The target is a DUF5615 domain-containing protein.

Target sequence: MRFLVDECTGSKVARWLRDRGYEVFSVYDEARGISDDEVLEKALNENWILITNDKDFGDKVFREGSSHRGIVFLRLENERATNKINKLQLLLENYADRLPEQFVVVTENKVRFASP

Starting binder sequence: MTKREKLKEKLAEMFNANMGDENVSPESWEEFQKLRAKFGYKPVEEISMAEAERRARERRKKKQ

Predicted complex (target, then binder):
Amino acid sequence: MRFLVDECTGSKVARWLRDRGYEVFSVYDEARGISDDEVLEKALNENWILITNDKDFGDKVFREGSSHRGIVFLRLENERATNKINKLQLLLENYADRLPEQFVVVTENKVRFASP
Amino acid sequence: MTKREKLKEKLAEMFNANMGDENVSPESWEEFQKLRAKFGYKPVEEISMAEAERRARERRKKKQ
Repeated sequence: MRFLVDECTGSKVARWLRDRGYEVFSVYDEARGISDDEVLEKALNENWILITNDKDFGDKVFREGSSHRGIVFLRLENERATNKINKLQLLLENYADRLPEQFVVVTENKVRFASP
Repeated sequence: MTKREKLKEKLAEMFNANMGDENVSPESWEEFQKLRAKFGYKPVEEISMAEAERRARERRKKKQ
């Protein structure tokens, strides 16, 4: 699986994913400052699952109808990288095969899967 | 704005209000799911992190 890690999600998350053997593009490290539309377009065209904590991507998919290859939206009260990593670890250990093409919302205590 | 466009806007609002709120009321959640079904979407599946952790432990035990 290939992950595009949004700028606000951060480089520590991207590094952790690489250390686990995933192919990763880090917006913070490799394309700082690109727009949310450019992030979505890159993820679609190059077949990345997007990891983000930016609420605008829900609107782009469900209000505006934008296409994607899978989105993991982190809505966490504790925004430290270690908490993001802990949630992602649980998600990947149990539900990795359910991430492609899905809009997945991760909160502190729940995971929600929205498909088209 | 047409009736369908207003309903689509309402669905997007309900998506934002329900998907990120782990304490959403059962009534709000049910209304959200019904509106999604009206547009042909599948039900949103919800899994607790506690369940995810239990499954991870069970998978590790089976491998050992």

All structures and binding outcomes here are computed predictions, not measurements.

## Design 1: E46K+A52L

Binder E46, in the strand, forms salt bridges with target K110 and R112, while A52 in helix 3 makes a backbone hydrogen bond to target N94. The E46K+A52L variant shows essentially unchanged predicted binding, so the starting design stays. K46 keeps its packing without the salt bridges, and L52 adds packing against target N94 and Y95. The loss and gain may cancel.

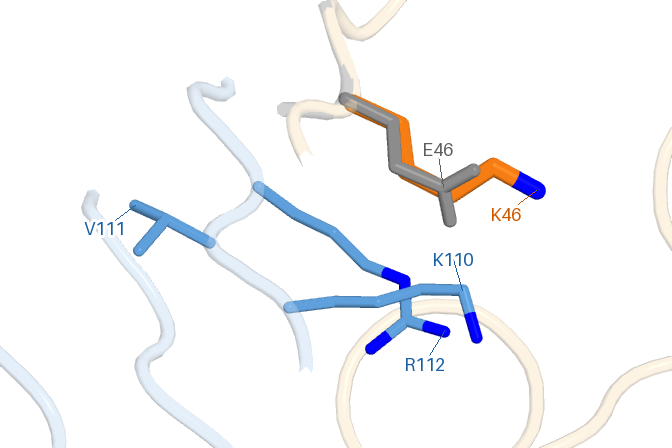
E46K beside target K110, V111 and R112, with the old side chain gray, the new one orange and target residues blue. Here and below, any dashes link polar atoms that lie close in one sampled model; the text follows the consensus of the predictions, so the two can differ.

## Design 2: M19V+V44Y

In the binder's loops, M19 rests against target V105 and R112, and V44 against R112 and A114. Should the binder carry M19V+V44Y, its affinity is expected to fall, and the pair is dropped. Both positions keep their partners and Y44 adds target F113, but binder R36 loses its hydrogen bond to target S115. Neither replacement can be singled out.

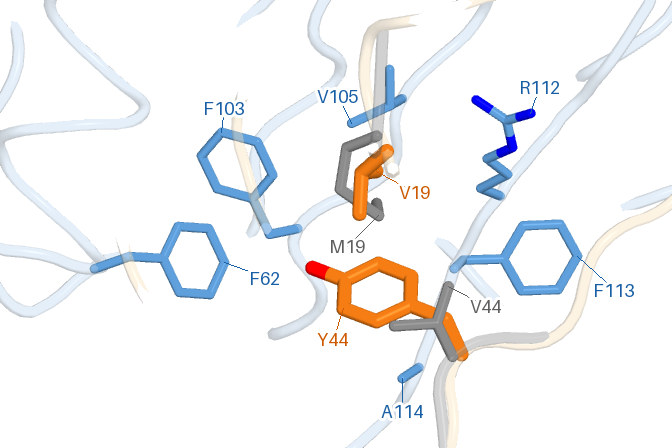
M19V+V44Y with target V105, R112, F113 and A114.

## Design 3: K42P

Binder K42, in a loop, only grazes target S115. For variant K42P, computed affinity roughly matches the starting design, which is retained. The loop accommodates proline, whose ring lies against S115, but this small contact apparently adds little.

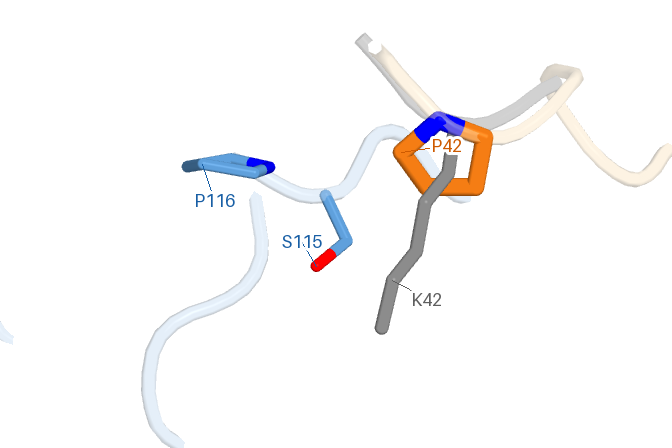
K42P near target S115 and P116.

## Design 4: G20Y+A52V

Binder G20, in the loop after helix 1, makes only marginal contact with target R75, V105, T107 and R112; A52 bonds to target N94 through its backbone. With G20Y+A52V, predicted affinity increases, and this becomes the best design so far. Y20 nestles against target K55, F73, R75, F103 and V105, while V52 adds packing against L90 and Y95. Both probably bury nonpolar surface that the smaller residues leave uncovered, though their shares are not separated.

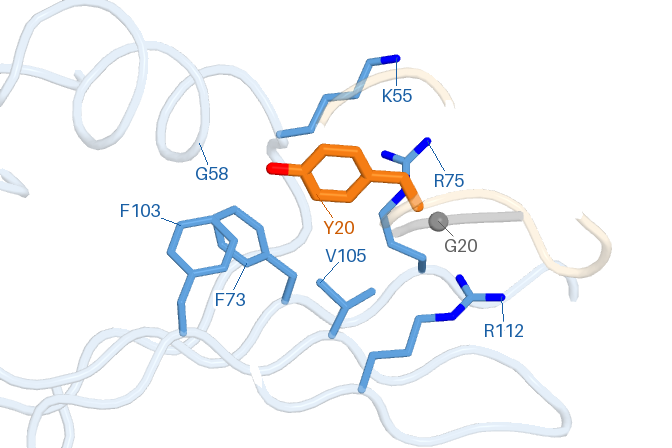
G20Y among target K55, F73, R75, F103 and V105.

## Design 5: Y41F

Binder loop residue Y41 lies against target P116. In mutant Y41F, modelled binding is preserved, and the replacement is not adopted. F41 makes the same contact, suggesting that the ring serves this site without needing a hydroxyl.

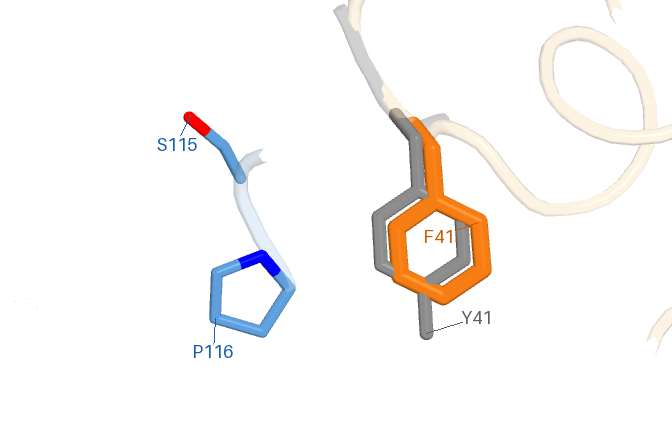
Y41F beside target S115 and P116.

## Design 6: A12I

Binder A12, in helix 1, touches target R63. After A12I, the binder is predicted to bind more tightly, and the replacement is carried forward. I12 gains no new partner, so the contacts do not settle the reason. Its larger side chain may cover more of the arginine's hydrocarbon stem.

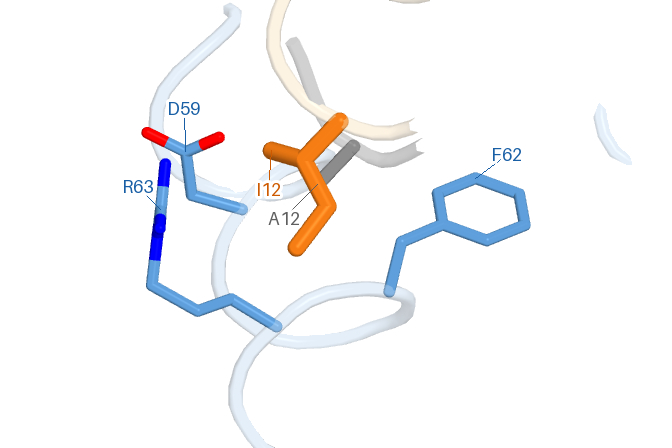
A12I with target D59, F62 and R63.

## Design 7: E45L

Binder E45, in the strand, has a salt bridge with target R98 and a backbone hydrogen bond to the backbone of F113. The E45L variant shows about the same predicted binding as the best design so far and is set aside. L45 keeps the backbone pairing and trades the salt bridge for packing against F113. The charge appears replaceable.

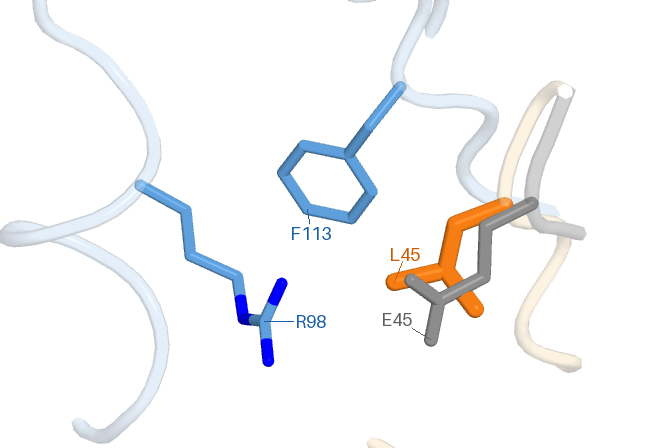
E45L with target R98 and F113.

## Design 8: A17S+R36Y

Binder A17 in helix 1 has no stable target contact, and R36 in helix 2 hydrogen-bonds to the backbone of target S115. Should the binder carry A17S+R36Y, its affinity is expected to rise, and both replacements are kept. S17 still makes no lasting contact. Y36 settles against target F62, as binder L11 and I12 now do, and binder F15 reaches target P116. This hydrophobic cluster is a plausible cause, although a contribution from S17 cannot be excluded.

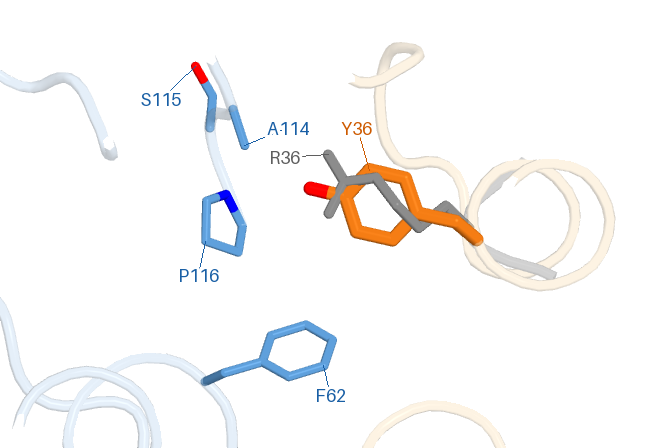
R36Y near target F62, A114, S115 and P116.

## Design 9: E46D+R55H

Binder E46 pairs with target K110 and R112, while binder R55 in helix 3 touches target N94 and hydrogen-bonds to Y95. For variant E46D+R55H, computed affinity decreases relative to the best design so far, and neither replacement is kept. D46 retains both salt bridges, and H55 bonds to N94 instead of Y95. Binder Y20 also loses a backbone hydrogen bond to target R75. The shorter side chains may fit less well, but the cost cannot be assigned to either.

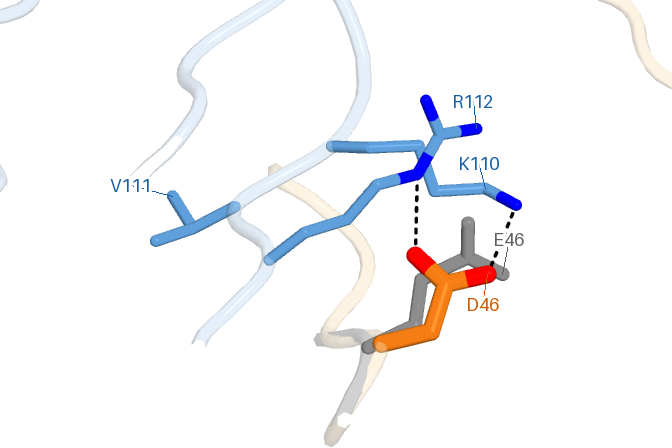
E46D beside target K110, V111 and R112.

## Design 10: Y20K+E45D

Binder Y20 occupies the patch around target F73, F103 and V105, and E45 pairs with target R98. With Y20K+E45D, predicted affinity drops sharply, and the pair is rejected. D45 keeps the salt bridge and backbone pairing. K20 touches target F73 and R75 and bonds to the backbone of K55, but loses F103 and V105. Lysine is the likelier cause, since it removes a ring and places positive charge near target K55 and R75.

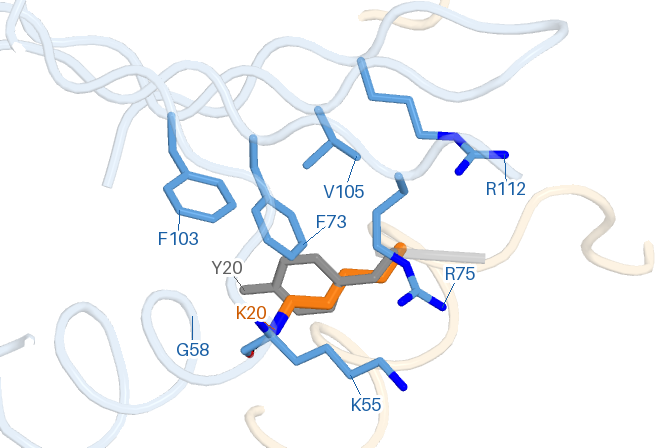
Y20K among target K55, F73, R75, F103 and V105.

## Design 11: E22K

Binder loop residue E22 packs against and hydrogen-bonds to the target loop formed by T107, E108 and N109. In mutant E22K, modelled binding is greatly diminished, so E22 stays. K22 holds no stable contact, and binder N16 loses its hydrogen bond to target D59. Lysine cannot accept hydrogen bonds as glutamate does, and nearby target K110 and R112 may repel it.

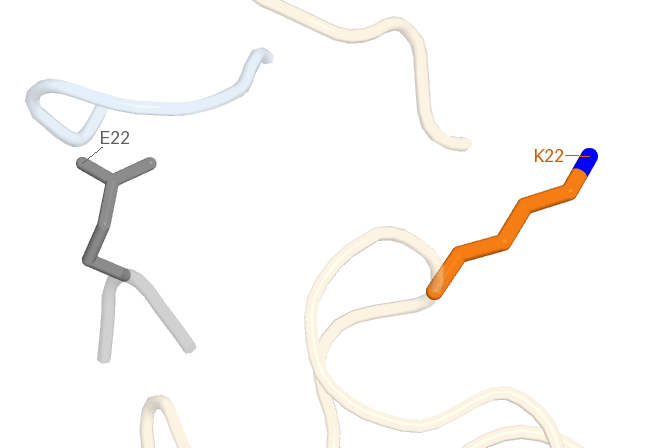
E22K, with the old binder laid onto the new pose and no target residue close enough to draw.

## Design 12: E9W+R59Y

Binder E9 in helix 1 forms a salt bridge with target R63, and binder R59 in helix 3 bonds to the backbone of target E93. After E9W+R59Y, the binder is predicted to bind about as before, and the pair is not adopted. W9 lies against R63, while Y59 only brushes target E93 and N94. Neither original polar contact seems essential, though the new packing may compensate.

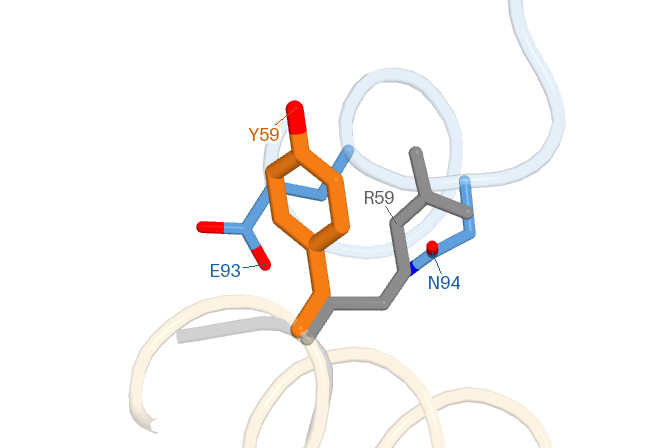
R59Y near target E93 and N94.

## Design 13: W29H+E46A

Binder W29 in helix 2 rests against target R112, and E46 forms salt bridges with target K110 and R112. The W29H+E46A variant shows greatly reduced predicted binding and is discarded. It yields no reliable bound arrangement, so its contacts cannot be interpreted. Removing two partners of R112 together may be the cause. Since design 1 tolerates losing the E46 salt bridges, their loss alone seems an incomplete explanation.

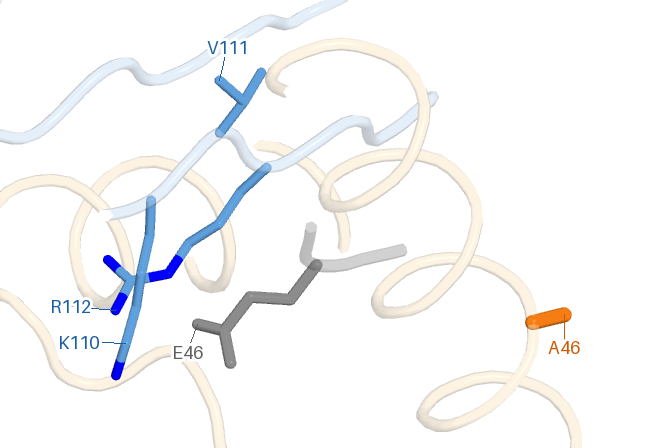
E46A, with the variant laid onto the earlier design's pose, beside target K110, V111 and R112.

## Design 14: E22Q

Binder E22 hydrogen-bonds to target T107, E108 and N109. Should the binder carry E22Q, its affinity is expected to hold steady, and E22 is retained. Q22 still packs along this loop, keeps the bond to the E108 backbone and adds one to target E77. Together with E22K, this suggests that glutamate's shape and ability to accept hydrogen bonds matter more than its negative charge.

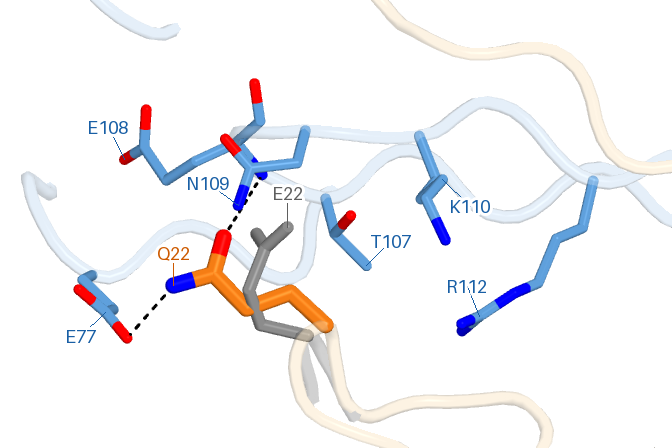
E22Q with target E77, T107, E108 and N109.

## Design 15: F15W

Binder F15 in helix 1 sits against target F62, F103 and P116. For variant F15W, computed affinity is level with the best design so far, which stands. W15 keeps these partners and adds target A114. The site appears to have room for a larger ring without rewarding it.

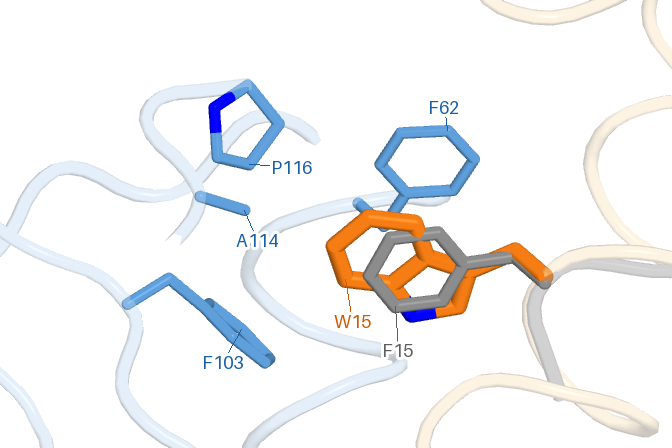
F15W among target F62, F103, A114 and P116.

## Design 16: N18Y+W29Q

Binder N18 in helix 1 makes a backbone hydrogen bond to target R112, against which W29 packs. With N18Y+W29Q, predicted affinity falls steeply, and both replacements are dropped. Y18 keeps the bond and adds packing against R112, but Q29 has no stable contact. Aromatic rings stack well on arginine, and design 13 also lacks the tryptophan, so its loss is a likely cause. Neither design tests it alone.

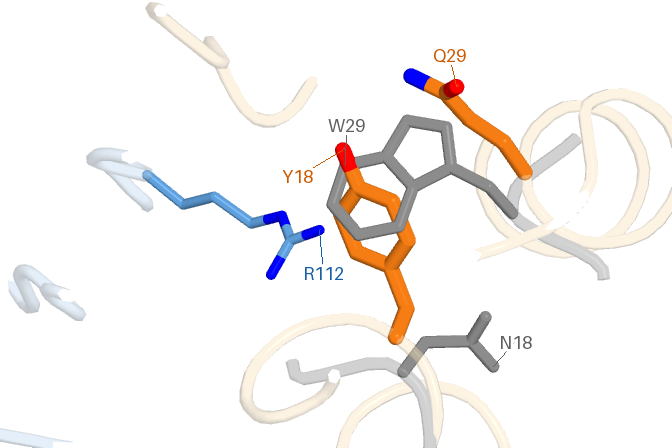
N18Y+W29Q around target R112.

## Design 17: P43S+A56K

Binder loop residue P43 scarcely meets target F113, and A56 in helix 3 has a backbone hydrogen bond to target N94. In mutant P43S+A56K, modelled binding is diminished, and the pair is not kept. S43 gains a backbone bond to target S115, and K56 trades the N94 bond for a salt bridge with target E93. However, binder L11 and I12 lose target F62, and F15 loses P116. That loosened packing may outweigh the polar gains.

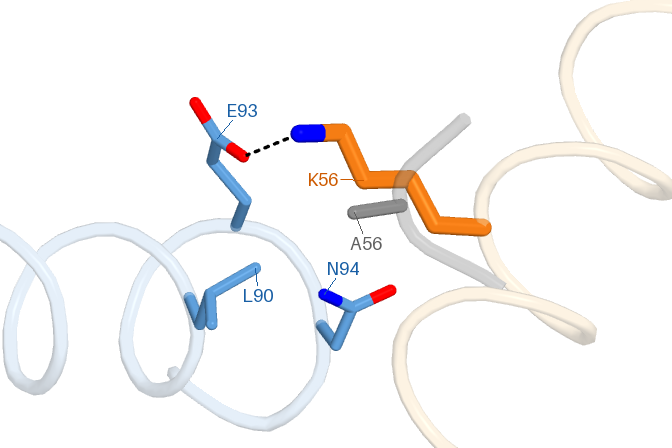
A56K near target L90, E93 and N94.

## Design 18: Y20I

Binder Y20 packs against target K55, F73, R75, F103 and V105, with a backbone hydrogen bond to R75. After Y20I, the binder is predicted to bind far more loosely, so tyrosine stays. I20 keeps the packing against F73, R75 and F103 but loses K55, V105 and the hydrogen bond. Hydrophobicity alone seems insufficient. Consistent with the glycine and lysine variants, the patch appears to favor a long, flat ring.

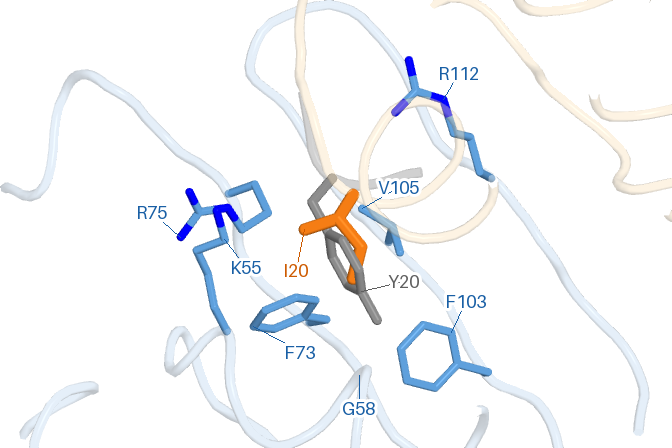
Y20I among target K55, F73, R75, F103 and V105.

## Design 19: Y36L

Binder Y36 in helix 2 lies against target F62. The Y36L variant shows reduced predicted binding and is not adopted. L36 makes no lasting target contact, and the packing of binder L11 and I12 on F62 disappears, as it is also absent with R36. Tyrosine probably supports this cluster with a reach and ring that leucine lacks.

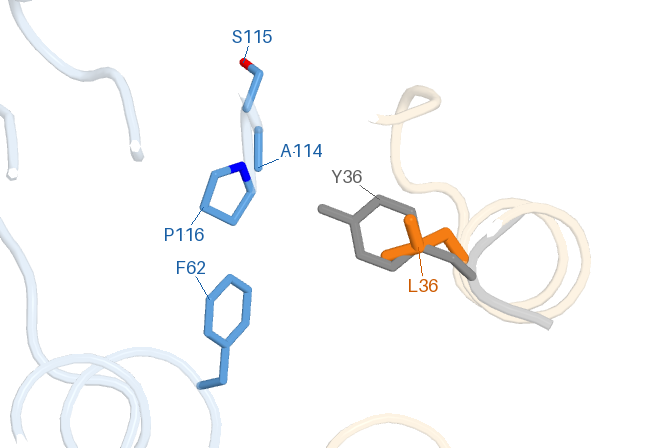
Y36L near target F62, A114, S115 and P116.

## What the predictions favor

The best design overall is design 8, which carries A12I+A17S+G20Y+R36Y+A52V. It is predicted to bind far better than the starting design, and its interface is modelled with confidence.

Final binder sequence: MTKREKLKEKLIEMFNSNMYDENVSPESWEEFQKLYAKFGYKPVEEISMAEVERRARERRKKKQ

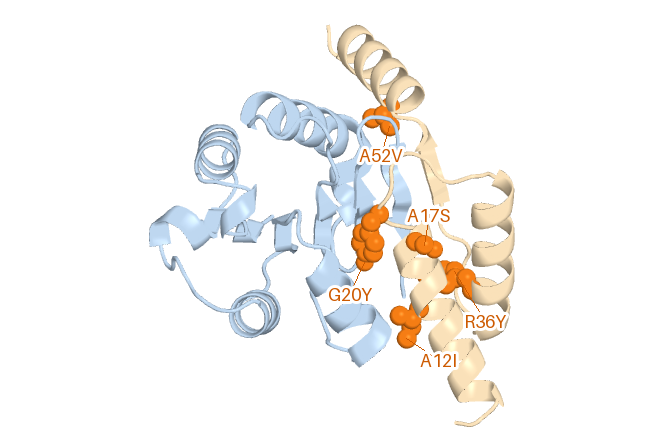
The final complex, with the target pale blue, the binder pale orange and side chains that differ from the start shown as orange spheres.

The predictions favor aromatic packing at several binder positions: tyrosine at 20 against target F73, F103 and V105, tyrosine at 36 against F62, and phenylalanine or tryptophan at 15 between F62 and F103. Tryptophan at 29 against target R112 also appears important, though that evidence comes from paired replacements. Isoleucine is preferred to alanine at binder position 12, and valine at 52 suits target L90 and Y95.

Among polar contacts, the predictions favor glutamate or glutamine at binder position 22, facing the target's T107 to N109 loop. The final design also retains backbone pairing of binder E45, I47 and M49 with target F113, V111 and N109, whereas the salt bridges from binder positions 9, 45 and 46 appear replaceable.

The predictions argue against lysine at binder position 22, isoleucine or lysine at 20, leucine at 36, and smaller polar residues at 29. Added polar contacts are unlikely to help if the packing around target F62 loosens in exchange.